Side-chain replacements in a minibinder against a bacterial PIN domain-containing protein

The binder covered a largely helical surface of a bacterial PIN domain-containing protein, where aliphatic side chains lay beside charged residues and adjoining loops. The 80-residue minibinder faced this surface with its first two helices and nearby loops. All structures and changes in binding described here came from computation, and none was measured.

Target sequence: MIESPCVYIETSIVSYLTARDSPSLVGAARQLLTRRGWDRRYEFRLFVSDVVLRECSAGDSIAAARRLDSLLNLTSLATTEQCADIAESLITRKTLPLKAVEDALHIAVSTVHGMDILLTWNCKHIANPIVQKAIASYLETVGLLLPFICTPEELLGEDDA

Starting binder sequence: SLSHMTVEERILDLLRNIVAGAKRTGAAKNADDLAEQLKEAVNAIFKEASLATKKRAFIRLGKKEGFTKEDVAKFLAGLQ

The two are predicted to dock like this:
């Protein structure tokens, strides 16, 4: 029996899932693709973390309630001491900039807990191939495997071969 | 019921949906702004798709949505 992939839902996914209609076409496109991925969530085992929950609780209280409601039934992964150490190392090694501490935490939590997929729209610090190569190289030195990082479009897309 | 879609078909489907949405919300100011926003969306989301694939999707968009040849030319201009 093949088990469903374990997918870590990074905060940007939740934001596009629950946001009001975007005035920009890029935003509208991301919202559409996020909702399509969410409609197929039965194909996956979905996880969040206390980092995601904290980020989703910020800002406007009505918007925050919508984000948190969408996550009610998802398992929340703990930010262990190992996660914090890895995130700090990514920053001190300059693999990620200081202002990307929360991105480093998302990478650390999803890696330490053995997720198959890190699902995100964050192409600057997470879904960036050059940054991913550097992160993967570091994680290998500490015996960890970076999850596959992709967007909703990439998750749902199929090779036409 | 589940359909298999090529990259070109996925781009076209996305474009048709966001054009329909743009008409409802008024998201684009004019034809030039619409063209730039559509290209931005495709380039941001389908980063690994070839230029040829993107061009074919925009040409098909023009046919399916009834855009003029001038509008299609705007879609293709500067596409990467």
């Amino acid at each position: 029996m093949i088990e469903s992939p374990c997918v870590y839902i990074e905060t940007s996914i939740v934001s596009y899932l629950t946001a009001r209609d975007s005035p920009s076409l890029v935003g509208a496109a991301r919202q559409l693709l996020t909702r399509r991925g969410w409609d197929r969530r039965y194909e996956f085992r979905l996880f969040v973390s206390d980092v995601v929950l904290r980020e989703c609780s910020a800002g406007d209280s009505i918007a925050a309630a919508r984000r948190l409601d969408s996550l009610l039934n998802l398992t929340s992964l703990a930010t262990t001491e190992q996660c914090a150490d890895i995130a700090e190392s990514l920053i001190t090694r300059k693999t990620l900039p200081l202002k990307a501490v929360e991105d480093a935490l998302h990478i650390a939590v999803s890696t330490v807990h053995g997720m198959d997929i890190l699902l995100t729209w964050n192409c600057k610090h997470i879904a960036n191939p050059i940054v991913q190569k550097a992160i993967a190289s570091y994680l290998e030195t500490v015996g960890l495997l970076l999850p596959f990082i992709c967007t909703p479009e990439e998750l749902l897309g199929e090779d036409d071969a | 019921s589940l359909s298999h879609m090529t990259v070109e078909e996925r781009i076209l489907d996305l474009l048709r949906n966001i054009v329909a949405g743009a008409k409802r919300t008024g998201a684009a100011k004019n034809a030039d702004d619409l063209a730039e926003q559509l290209k931005e969306a495709v380039n941001a989301i389908f980063k690994e798709a070839s230029l040829a694939t993107k061009k074919r999707a925009f040409i098909r968009l023009g046919k399916k949505e009834g855009f003029t040849k001038e509008d299609v030319a705007k879609f293709l201009a500067g596409l990467q």

Each mutant was built on, and compared with, the best design so far, initially the starting design. All replacements were in the binder.

1. Q37Y and E40V altered helix 2, where Gln37 lay against target Leu25 and hydrogen-bonded to its backbone, and Glu40 touched target Val26. The predicted consequence was greatly weakened binding. No reliable complex emerged. Loss of the glutamine's hydrogen bond may have contributed, but the two effects could not be separated.

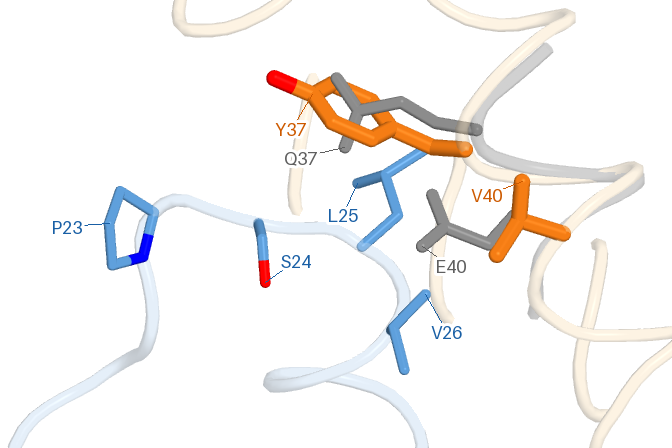
Q37Y and E40V overlaid on the earlier pose near target Pro23, Ser24, Leu25 and Val26, with old side chains gray, new ones orange and target residues blue. Throughout, dashed lines are the polar contacts of just the one model drawn; the text counts only contacts that most of the models share.

2. Q37E alone changed the glutamine that bonded to the backbone of target Leu25. For this mutant, binding was expected to be far weaker than the starting design's. The binder could not be placed with confidence. Glutamate keeps glutamine's shape but adds a charge and cannot donate a hydrogen bond, suggesting that the neutral amide mattered.

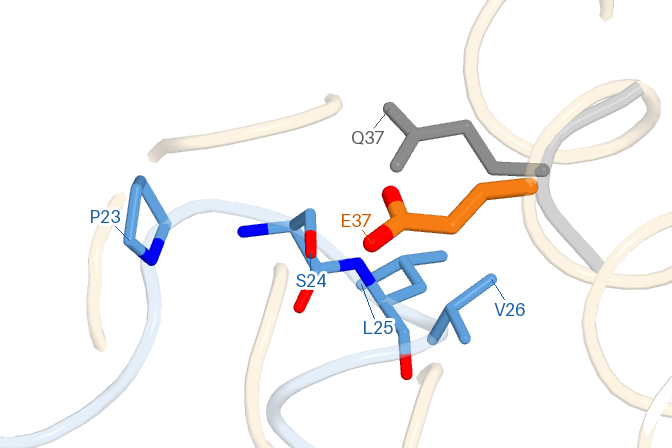
Q37E overlaid on the earlier pose, with target Pro23 through Val26.

3. T6K and A27M changed loop residues at the interface rim: Thr6 grazed target Asp160, and Ala27 grazed target Pro23 and Leu25. With both on the binder, predicted affinity decreased sharply. No dependable pose was found, and the slight original contacts did not explain the loss.

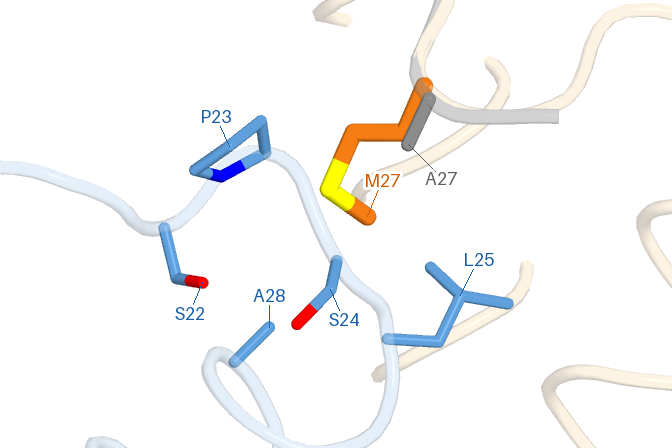
A27M overlaid on the earlier pose, with target Ser22 through Leu25 and Ala28.

4. D13G and F46K replaced Asp13 in helix 1, salt-bridged to target Arg36, and the loop residue Phe46, resting against target Glu153. The pair merited a look because it severely impaired modelled binding. The binding mode was unresolved. Glycine cannot form the bridge and tends to destabilize helices, although losing the aromatic ring may also have mattered.

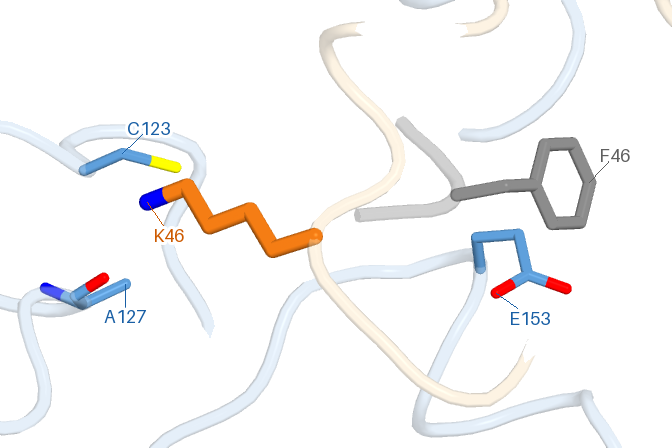
F46K overlaid on the earlier pose, with target Cys123, Ala127 and Glu153.

5. L14Y and E40F replaced Leu14 in helix 1, which contacted target Ala29 and Leu33, and Glu40, which contacted target Val26. Once both were made, the predicted interaction was badly undermined. No convincing arrangement remained, perhaps because one or both rings were too bulky for these aliphatic contacts.

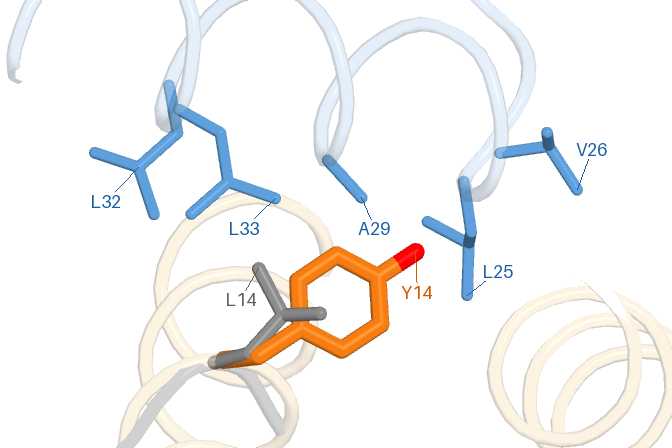
L14Y overlaid on the earlier pose, with target Leu25, Val26, Ala29, Leu32 and Leu33.

6. N17S and A27V shortened Asn17 in helix 1, which leaned on target Leu32, and enlarged Ala27, which skimmed target Pro23 and Leu25. The computed consequence was much weaker binding. The binder's placement was uncertain. Serine may have been too short to cover target Leu32, but it was not tested alone.

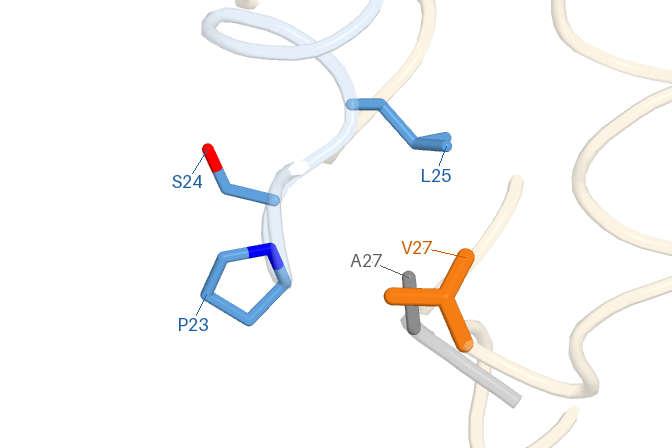
A27V with target Pro23, Ser24 and Leu25.

7. T6R and I45S replaced Thr6, marginally touching target Asp160, and Ile45 in helix 2, seated against target Ala29, Leu33 and Glu153. For this mutant, binding was expected to be far weaker than that of the best design so far, still the starting sequence. No trustworthy pose emerged. A small polar serine would plausibly leave that largely nonpolar patch unfilled, though the arginine could have contributed.

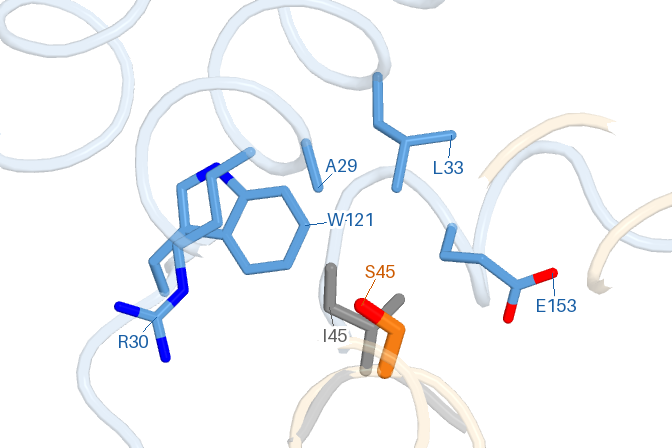
I45S overlaid on the earlier pose, with target Ala29, Arg30, Leu33, Trp121 and Glu153.

8. A27V and K47P changed two loop residues: Ala27 brushed target Pro23 and Leu25, and Lys47 brushed target Cys123. With both on the binder, predicted affinity increased greatly, and both were carried forward. Val27 packed against target Ser24 and Leu25, Pro47 made no persistent target contact, and binder Ile45 additionally reached target Trp121. Valine may have buried more surface while proline stiffened its loop. Neither could be credited alone, particularly since mutant 6 also contained A27V.

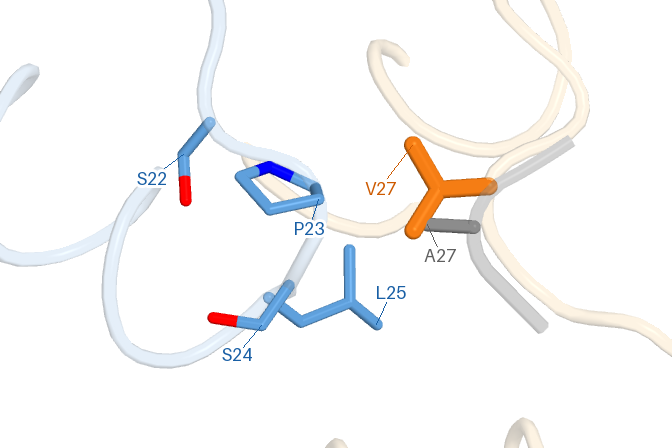
A27V with target Ser22, Pro23, Ser24 and Leu25.

9. I18L exchanged Ile18 in helix 1, which touched target Ala29, for its isomer. It deserved attention because it improved modelled binding, and it joined A27V and K47P in the best design so far. Leu18 covered target Ala28 as well as Ala29, although binder Leu14 lost target Leu33 and binder Ala22 lost target Leu25. Leucine branches farther from the backbone, which may have fitted the two small alanines better, and it also favors helices more than isoleucine does.

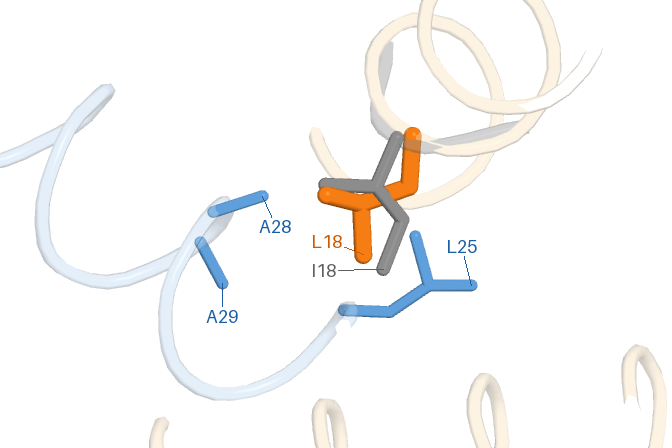
I18L with target Leu25, Ala28 and Ala29.

10. L38Y replaced Leu38 in helix 2, which sat against target Leu25. Once it was made, the computed interaction was strongly undermined. Target Leu25 still met Tyr38 and gained binder Ala41, but lost binder Val27. The larger, more polar ring probably disturbed the aliphatic cluster around this leucine.

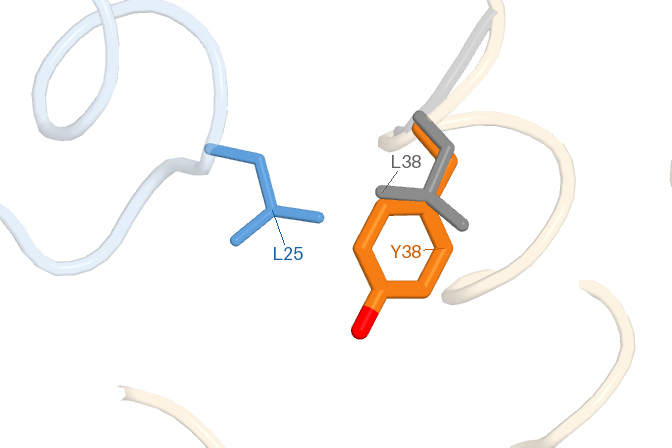
L38Y with target Leu25.

11. A41L enlarged Ala41 in helix 2, which faced and touched target Val26. The predicted consequence was a large loss of binding. Leu41 contacted target Leu25 and Val26, and binder Leu14 regained target Leu33. These added contacts did not explain the result, though close approach to the target may have required a small residue here.

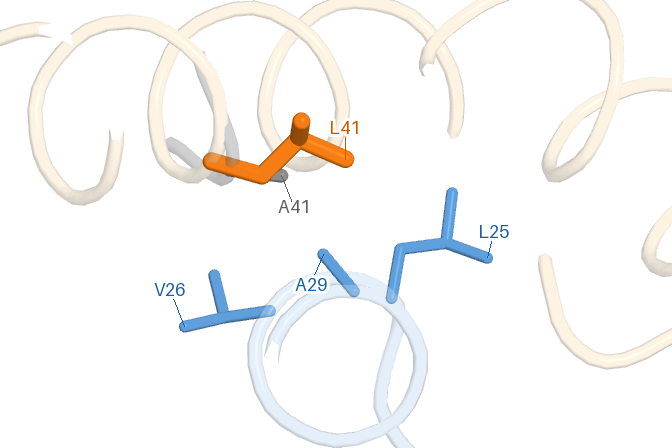
A41L with target Leu25, Val26 and Ala29.

12. L34P replaced Leu34 in helix 2, which only grazed target Leu25. For this mutant, binding was expected to be much weaker than that of the best design so far. Pro34 kept the glancing contact, but binder Val27 no longer packed against target Leu25. Proline lacks a backbone amide hydrogen and may have distorted the helix, or the leucine may have supported the neighboring loop.

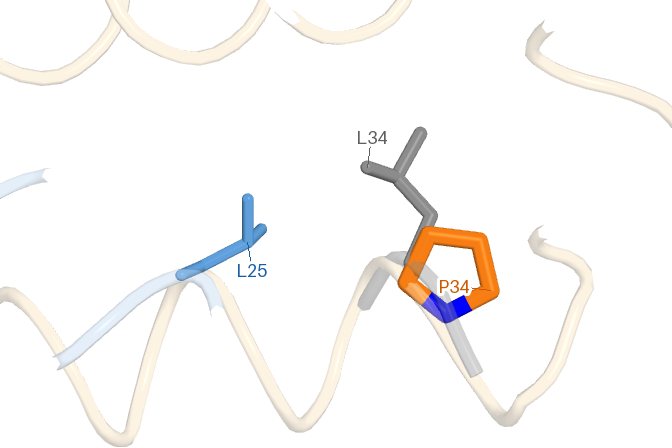
L34P with target Leu25.

13. L34N and Q37L changed two neighbors of target Leu25: Leu34 brushed it, and Gln37 both packed against it and bonded to its backbone. With both on the binder, computed affinity decreased steeply. Asn34 had no stable target contact, and Leu37 kept the packing without the hydrogen bond. Binder Ala41 and Ala44 gained target Leu25 and Val26, respectively, while binder Val27 lost Leu25. The missing bond was a plausible cause, as was lost hydrophobic support at position 34.

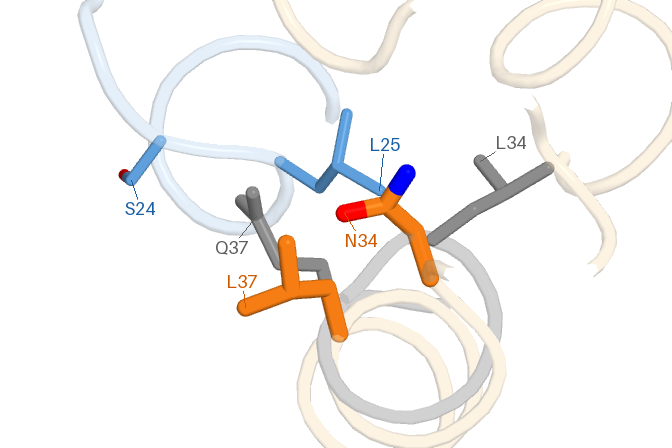
Q37L and L34N with target Ser24 and Leu25.

14. N17Y and I45V replaced Asn17, lying against target Leu32, and Ile45, spanning target Ala29, Leu33, Trp121 and Glu153. The pair was worth noting because it impaired predicted binding. Tyr17 retained target Leu32, whereas Val45 reached only target Leu33 and Glu153. Valine's shorter reach offered a likely explanation, although an effect of the tyrosine was not excluded.

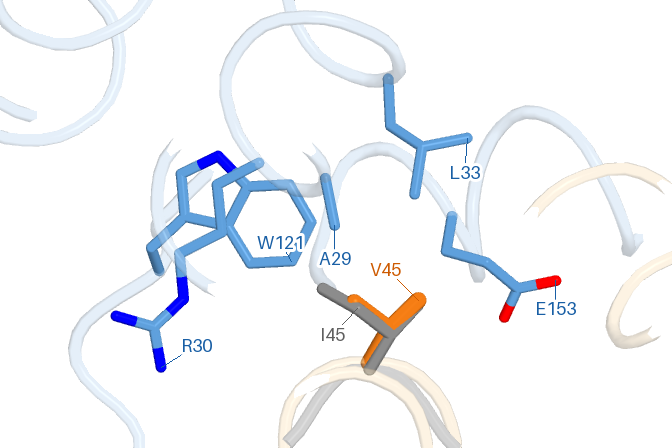
I45V with target Ala29, Arg30, Leu33, Trp121 and Glu153.

15. S1M and Q37K replaced the terminal Ser1, lightly touching target Ala161, and Gln37, hydrogen-bonded to the backbone of target Leu25. Once both were made, the modelled interaction was undermined. Met1 made no lasting target contact, and Lys37 lay against target Leu25 without the bond. Binder Ala41, Ala44 and Val27 changed contacts as in mutant 13, suggesting that the glutamine helped position helix 2, though the two replacements were not separated.

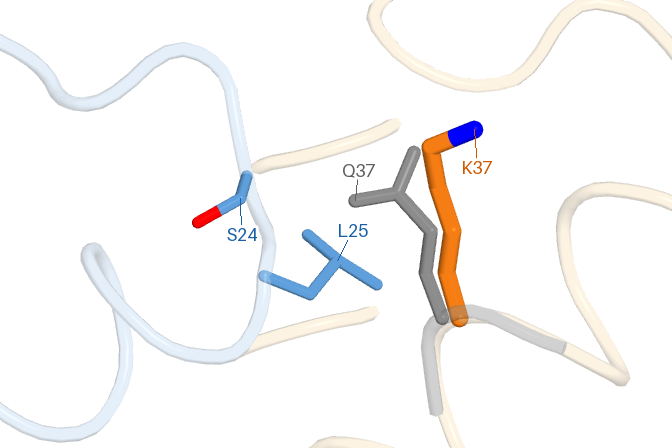
Q37K with target Ser24 and Leu25.

The best design overall was mutant 9, carrying I18L, A27V and K47P. Its interface was modelled with confidence, and it was predicted to bind far better than the starting design.

Final binder sequence: SLSHMTVEERILDLLRNLVAGAKRTGVAKNADDLAEQLKEAVNAIFPEASLATKKRAFIRLGKKEGFTKEDVAKFLAGLQ

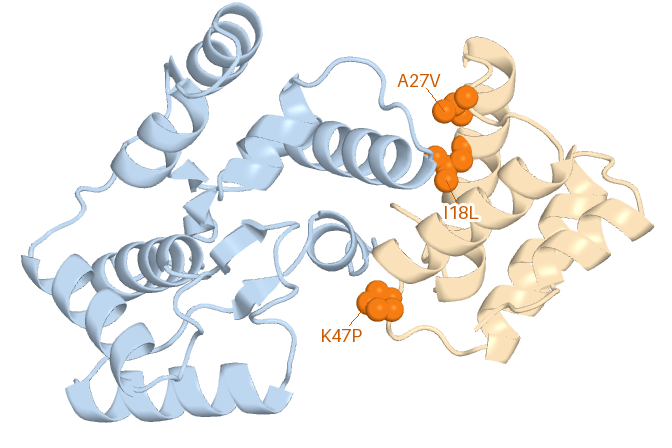
The final complex, with the target pale blue, the binder pale orange, and the I18L, A27V and K47P side chains as orange spheres.

Overall, the predictions favored closely fitted aliphatic side chains on the binder: Val27 and Leu38 around target Leu25, a small Ala41 against target Val26, Leu14 and Leu18 over target Ala29, and Ile45 reaching target Leu33 and Trp121. Val27 was favored in combination with Pro47. Among polar contacts, they favored a neutral Gln37 bonded to the backbone of target Leu25. The best design also kept salt bridges from binder Arg10 (never varied) to target Glu153 and from binder Asp13 to target Arg36, with binder Asn17 against target Leu32 and binder Phe46 against target Glu153. The predictions disfavored glutamate at binder position 37, tyrosine at 38, leucine at 41 and proline at 34. Paired replacements argued more tentatively against other substitutes for Gln37, shorter side chains at 45, glycine at 13 and aromatic rings at 14 or 40.